# Binding of minibinder variants to ribosomal protein bL27

The target was the bacterial large ribosomal subunit protein bL27.

Target sequence: MAHKKAGGASAQQKGNVAGKRLGIKVSGGSVVKPGQIIARQRGKTFLPGNNVGMGKDFTIYSLVNGIVAFVYATRRKKKINVVLSKQSQAA

Starting binder sequence: GEEEEEEEAIMVIERMLEQGFTAKEIIQYIRSLYGKISLKMTIKLVLMVSDNPEEVIDYVKELMAQ

The predicted pose of the binder on its target:
Amino acid sequence: MAHKKAGGASAQQKGNVAGKRLGIKVSGGSVVKPGQIIARQRGKTFLPGNNVGMGKDFTIYSLVNGIVAFVYATRRKKKINVVLSKQSQAA
Amino acid sequence: GEEEEEEEAIMVIERMLEQGFTAKEIIQYIRSLYGKISLKMTIKLVLMVSDNPEEVIDYVKELMAQ
């Protein structure tokens, strides 16, 4: 009984580094750190917005500690922004 | 559409509240991020999600006094 884990499909907190799957890695409202990958894509499906960078392989990553927000850049394209986190989260 | 932006905004609002953003900061950010959401709707969404609506109400009172 003491070894019981309540994890399931949602308990995959450690990244699976063996396969490089394309797509969204964190959802809107998720907390991210500088350098954390938000989306891996093959082209410019998502555009980088505020506090977000894009690598040569079109990977979208955060530049700051913050909250991911998906917004519409055009009627069919989304932009990924990061809202800068507050410093006082420990209090 | 408008409903999709509202659903996305709710998730961001919830996280910002958890991180200690003020109601003013949240409302201003949401309005700048989601251009289809009005000030009234933004306030309603924050009130719906907030565990501490007193802060939101205080900000609304400040807006009405200006």
């Amino acid at each position: 009984m003491a070894h019981k884990k309540a994890g399931g499909a949602s308990a995959q907190q450690k990244g699976n580094v063996a396969g490089k799957r394309l797509g969204i890695k964190v959802s809107g409202g998720s907390v991210v750190k500088p350098g954390q990958i938000i989306a891996r894509q093959r082209g410019k499906t998502f555009l980088p917005g505020n506090n977000v960078g894009m690598g040569k392989d079109f990977t979208i990553y955060s530049l700051v500690n913050g909250i991911v927000a998906f917004v519409y850049a055009t009627r069919r394209k989304k932009k990924i922004n990061v809202v800068l986190s507050k410093q006082s989260q420990a209090a | 559409g408008e409903e999709e932006e509202e659903e996305e905004a709710i998730m961001v609002i919830e996280r910002m509240l958890e991180q200690g953003f003020t109601a003013k900061e949240i409302i201003q950010y949401i309005r700048s991020l989601y251009g289809k959401i009005s000030l009234k709707m933004t306030i309603k969404l924050v009130l719906m999600v907030s565990d501490n609506p007193e802060e939101v109400i205080d900000y609304v009172k400040e807006l009405m006094a200006q």

All structures and binding effects described here were predicted by computation, and none was measured in a laboratory.

## 1. Position 8

The first trial replaced binder E with M at position 8. The starting design had no reliable placement on the target, so the contacts of E8 were unknown. The replacement was predicted to be beneficial, and this variant became the template, the best design so far. M8 lay against target F70 and Y72, whose aromatic rings probably suited a flexible, nonpolar side chain better than a carboxylate.

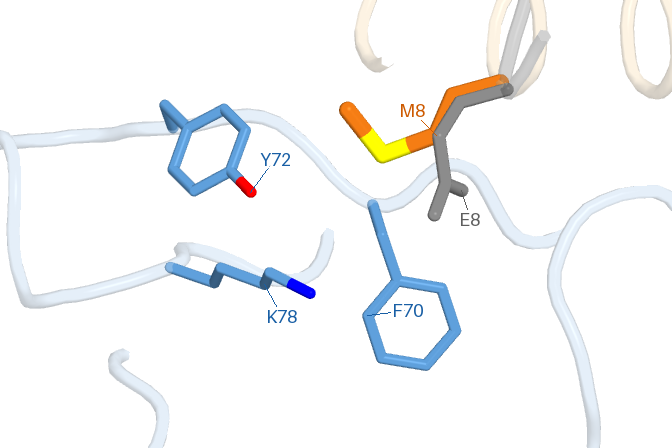
E to M at position 8 near target F70, Y72 and K78, with the old side chain gray, the new one orange and target residues blue. Only one of the repeated predictions is pictured each time, with dashes for its possible hydrogen bonds; the text goes by what most predictions agree on, which may be fewer bonds.

## 2. Positions 25 and 33

E to Q at position 25 was paired with L to F at position 33, both in helix 2. E25 had formed a salt bridge with target K86, and L33 had touched target V71 and N81. The pair was predicted to be strongly deleterious and was discarded. No dependable binding mode remained, possibly because of the lost charge, the bulkier ring or both.

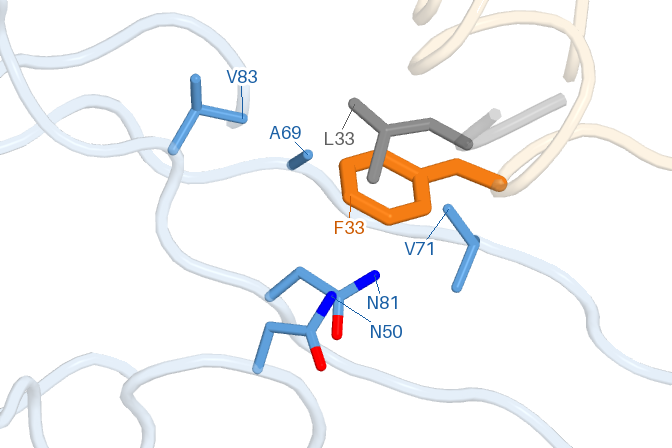
L to F at position 33, with target N50, A69, V71, N81 and V83.

## 3. Positions 1 and 15

This trial combined G to S at position 1 with R to A at position 15. G1 had made no stable contact, whereas R15, in helix 1, had hydrogen-bonded to the backbone of target G29 and rested against target V31 and I67. The predicted effect was strongly deleterious, and the template stayed. The binder's placement became uncertain, plausibly because this template relied on the arginine's contacts.

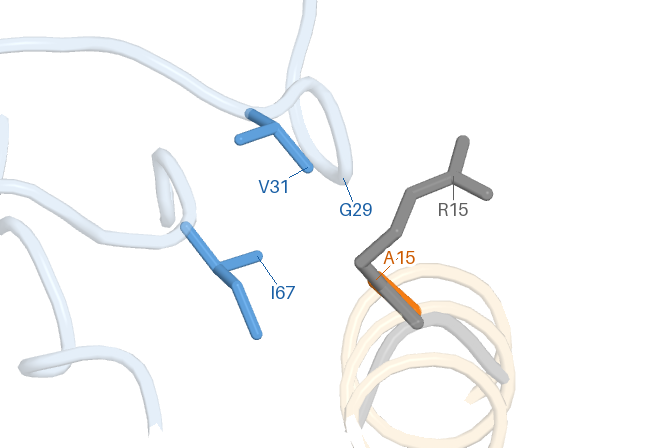
R to A at position 15, overlaid on the template's pose, with target G29, V31 and I67.

## 4. Positions 15 and 19

R to A at position 15 was next joined by Q to N at position 19. R15 had contacted target G29, V31 and I67, while Q19, a helical turn away, had touched target I67 and hydrogen-bonded to target S85. Predicted to be strongly deleterious, the combination was dropped. The complex was poorly defined, perhaps because the shorter side chains no longer reached their partners.

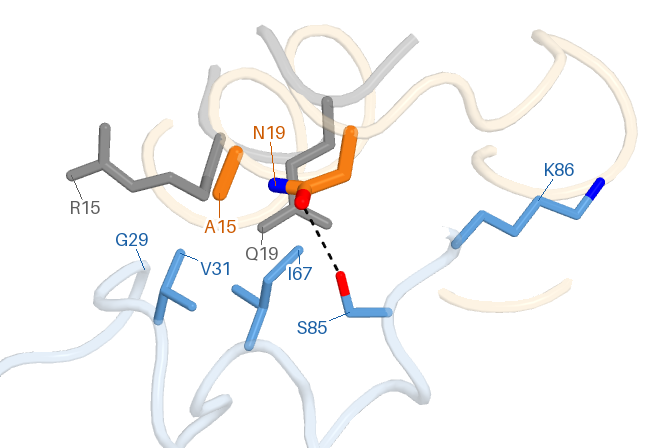
Q to N at position 19 and R to A at position 15, with target G29, V31, I67, S85 and K86.

## 5. Positions 1 and 63

The replacements were G to S at position 1 and L to V at position 63, in helix 4. Neither original residue had consistently touched the target. The pair was predicted to be neutral and was not adopted. S1 made a backbone hydrogen bond to target Y72 with no evident net gain, and V63 stayed off the interface.

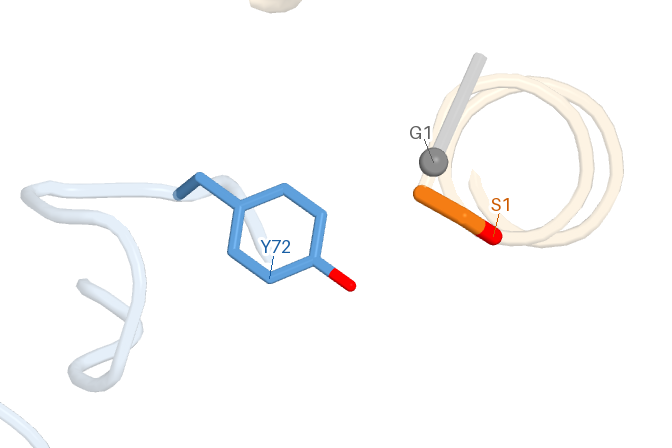
G to S at position 1, beside target Y72.

## 6. Positions 15 and 34

R to M at position 15 accompanied Y to I at position 34. R15 had engaged target G29, V31 and I67, while loop residue Y34 had touched target F70 and V71 and hydrogen-bonded to the F70 backbone. The change was predicted to be strongly deleterious, leaving the template in place. The variant could not be positioned reliably. Neither new side chain could donate a hydrogen bond, which may have contributed.

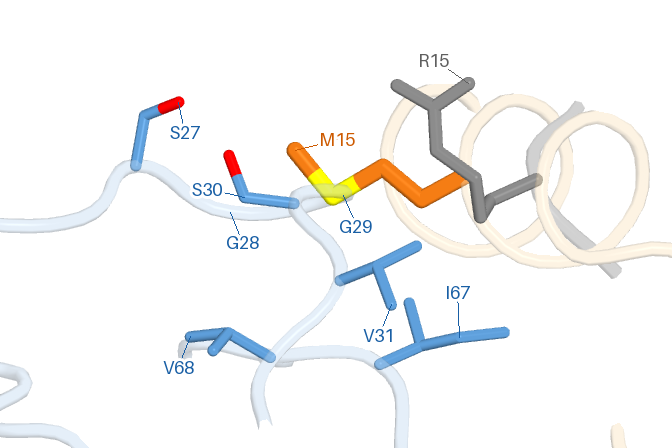
R to M at position 15, overlaid on the template's pose, with target residues including G29, V31 and I67.

## 7. Positions 5 and 12

Helix 1 received E to F at position 5 and V to W at position 12. E5 had lain against target Y72, and V12 against target A69. A strongly deleterious effect was predicted, and neither replacement was kept. No clear interface emerged. Tryptophan may have been too large for the space over A69, although F5 could also have been responsible.

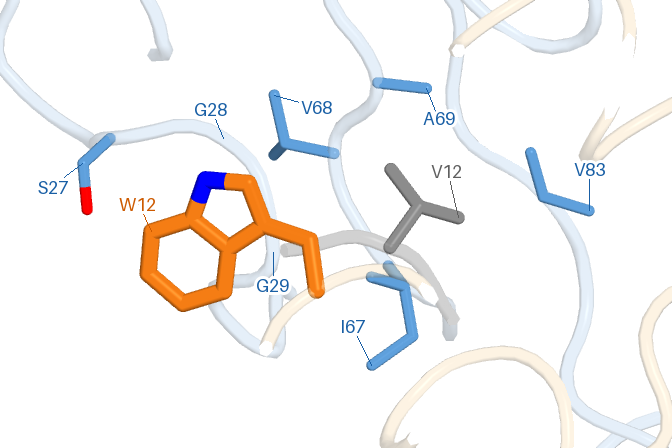
V to W at position 12, with target residues including I67, A69 and V83.

## 8. Position 15

R to A at position 15 was tested alone, removing the side chain that had met target G29, V31 and I67. It was predicted to be strongly deleterious and was not retained. Alanine alone left the binding mode unresolved, suggesting that the arginine's contacts mattered in this particular template.

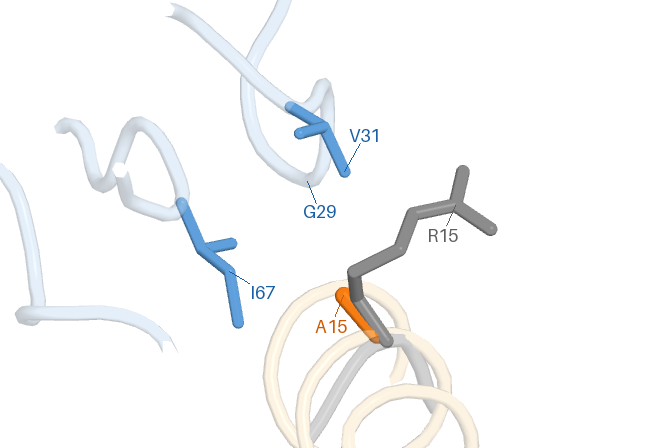
R to A at position 15, superimposed on the template's pose beside target G29, V31 and I67.

## 9. Positions 4 and 19

E to F at position 4 was combined with Q to N at position 19. E4 had hydrogen-bonded to target Y72, and Q19 had contacted target I67 and S85. The pair was predicted to be deleterious, so the template stood. Placement was again uncertain, possibly because hydrogen bonds near both ends of helix 1 were disturbed.

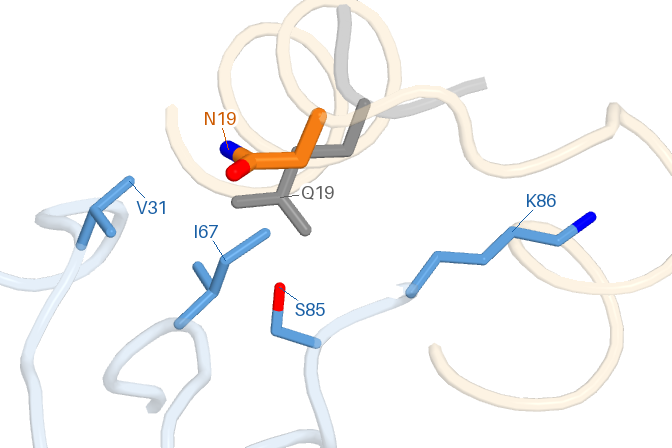
Q to N at position 19, with target V31, I67, S85 and K86.

## 10. Positions 21 and 34

Two loop residues changed: F to E at position 21 and Y to A at position 34. F21 had rested on target S85 and K86, and Y34 on target F70 and V71. These replacements were predicted to be deleterious and were set aside. The binder had no well-defined position, plausibly through lost aromatic packing or the missing tyrosine hydrogen bond.

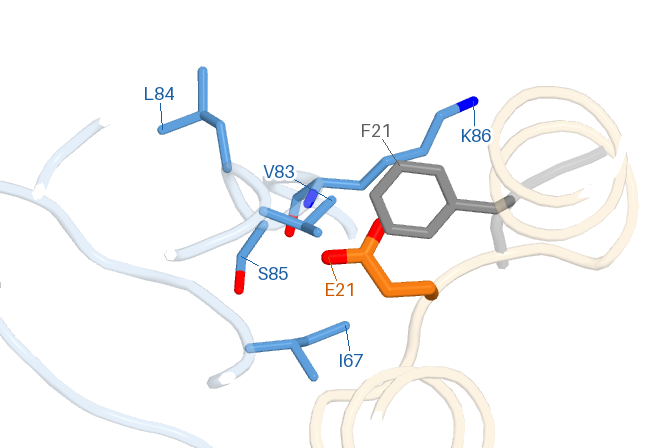
F to E at position 21, overlaid on the template's pose, with target I67, V83, L84, S85 and K86.

## 11. Positions 15 and 29

R to A at position 15 was paired with Y to T at position 29. R15 had contacted target G29, V31 and I67, and Y29, in helix 2, had touched target V83. The pair was predicted to be beneficial, and both entered the template. A15 sat against target G29 and I67, while T29 kept the V83 contact.

Only T29 distinguished this variant from that of trial 8, so it accounted for the reversal, although it was never tested alongside R15. Removing the bulky tyrosine may have let the helices settle where alanine could pack effectively.

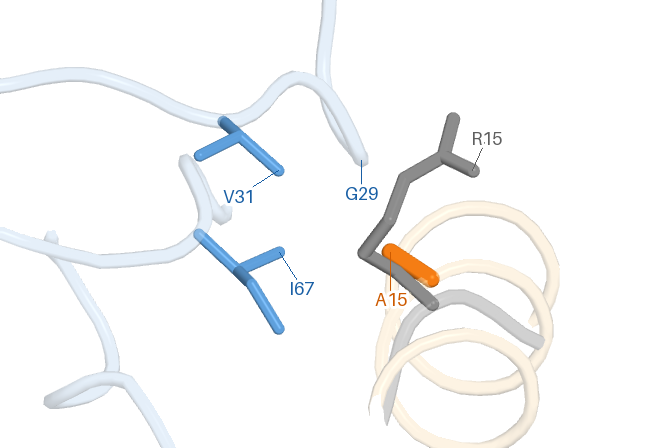
R to A at position 15, with target G29, V31 and I67.

## 12. Positions 11 and 26

This trial introduced M to A at position 11 and I to T at position 26. M11, in helix 1, had touched target G28, while I26, in helix 2, had no persistent contact. Together they were predicted to be beneficial and were carried forward. A11 only grazed target G28 and G29, and T26 remained off the interface. A small residue may have fitted better against the glycines, but its contribution was not isolated.

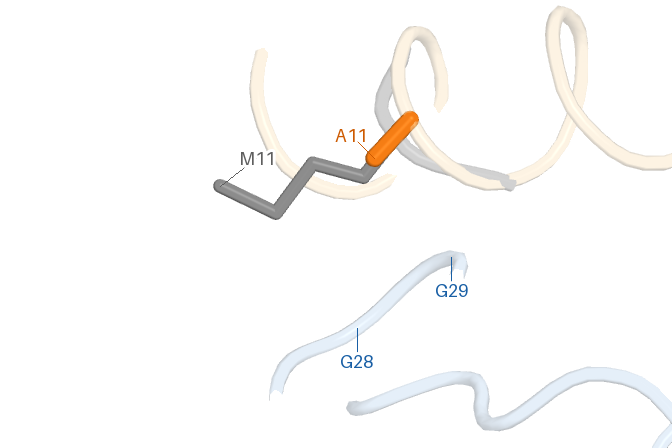
M to A at position 11, with target G28 and G29.

## 13. Positions 4 and 12

E to R at position 4 came with V to A at position 12. E4 had hydrogen-bonded to target Y72 and formed a salt bridge with target K78, while V12 had covered target A69. The outcome was predicted to be strongly deleterious, and the template was unchanged. No reliable complex was obtained. Repulsion between R4 and K78, or a gap over A69, could have explained this.

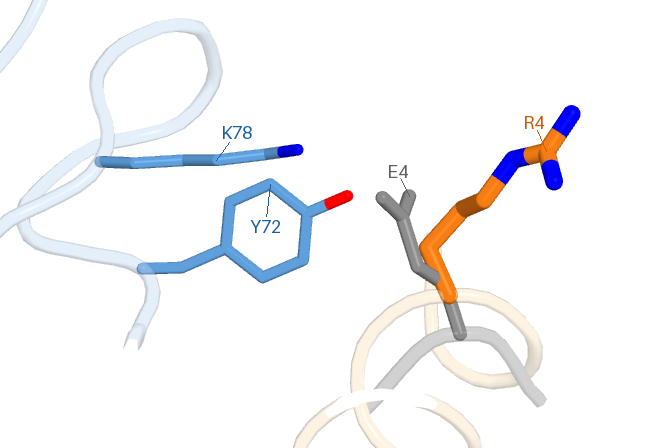
E to R at position 4, with target Y72 and K78.

## 14. Positions 1 and 37

G to S at position 1 was combined with I to M at position 37. G1 had brushed target Y72, and loop residue I37 had made no lasting contact. A beneficial effect was predicted, and the variant became the template. S1 formed a backbone hydrogen bond to Y72, M37 stayed off the interface, and binder Y34 lost its packing against target F70. The new bond may have helped, but it had also appeared in neutral trial 5, so the cause remained unclear.

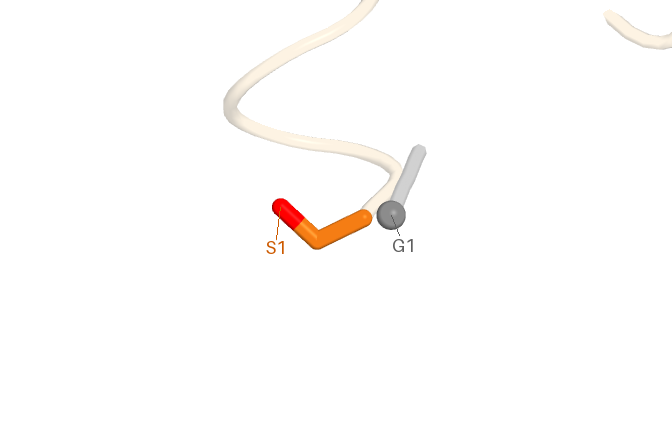
G to S at position 1, with no target residue near enough to draw.

## 15. Positions 28 and 31

Helix 2 received Q to R at position 28 and R to K at position 31. Neither original residue had steadily engaged the target. The replacements were predicted to be neutral and were not kept. The new side chains likewise found no target partner, consistent with the unchanged result.

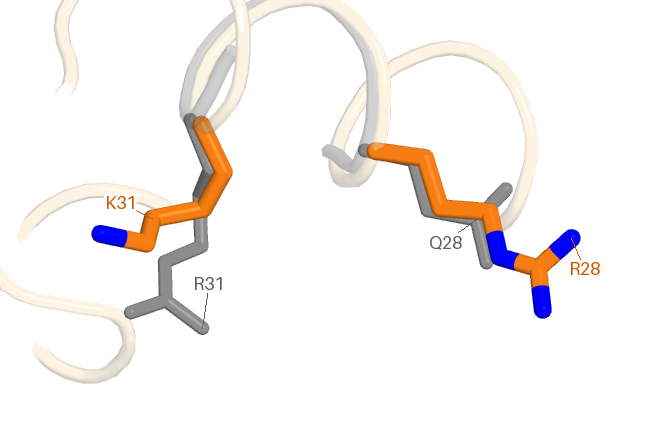
Q to R at position 28 and R to K at position 31, with no target residue within drawing range.

## 16. Positions 14 and 35

E to R at position 14, in helix 1, accompanied G to P at position 35, in a loop. Neither E14 nor G35 had maintained a target contact. Predicted to be beneficial, the pair joined the template. Both new residues stayed off the interface, but binder L33 gained contact with target A69. The effect was presumably indirect, perhaps through proline stiffening the loop near L33 or arginine altering the surface charge.

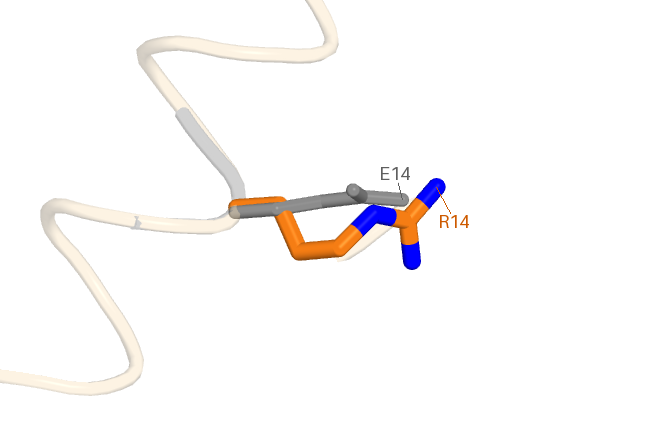
E to R at position 14, with no target residue close enough to show.

## 17. Positions 1 and 5

S to D at position 1 was paired with E to D at position 5. S1 had made a backbone hydrogen bond to target Y72, and E5 had leaned on the same residue. The change was predicted to be strongly deleterious and was rejected. D1 lost the bond and D5 scarcely reached Y72, although binder E4 gained packing there. That gain apparently did not offset the losses around the tyrosine.

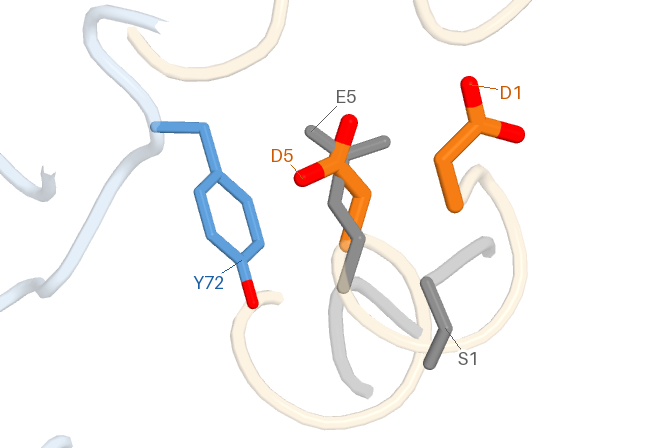
S to D at position 1 and E to D at position 5, with target Y72.

## Final design and interface preferences

The best design came from trial 16 and was predicted to bind far better than the starting design. It carried the new residues S1, M8, A11, R14, A15, T26, T29, P35 and M37.

Final binder sequence: SEEEEEEMAIAVIRAMLEQGFTAKETIQTIRSLYPKMSLKMTIKLVLMVSDNPEEVIDYVKELMAQ

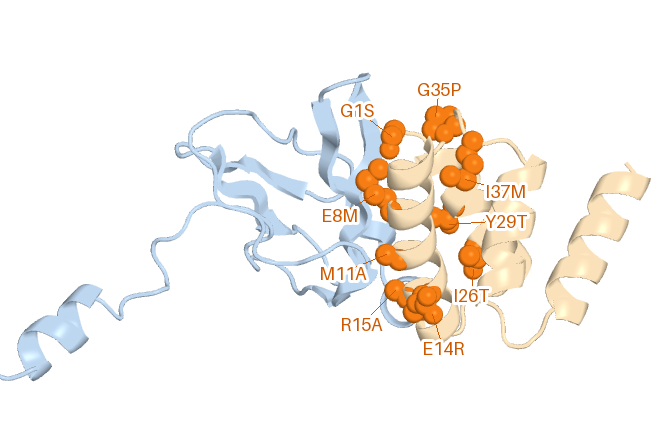
The final complex, with the target pale blue, the binder pale orange and side chains differing from the start as orange spheres.

The predictions favored a binder that covered the target's largely nonpolar strands with side chains of matching size. Methionine at position 8, against target F70 and Y72, was the only lone replacement predicted to be beneficial. Binder V12, M16 and L33 covered target I67, A69, V71 and V83. Small residues were favored together at positions 15 and 29, facing target G29, I67 and V83, and alanine at position 11 was favored in combination with T26.

Around this core, the favored design kept acidic E4 and E25 opposite target K78 and K86. Binder S1, E4 and E5 gathered around target Y72, Q19 and Y34 hydrogen-bonded to the target backbone, and aromatic F21 lay against target S85, K86 and Q89.

The predictions disfavored removing R15 while Y29 remained. They also disfavored variants that lost the acids at position 4 or 25, resized V12, enlarged L33, shortened Q19, removed the ring at position 21 or 34, or placed aspartate at positions 1 and 5. These latter cautions came from paired replacements, so the cost of each alone remained uncertain.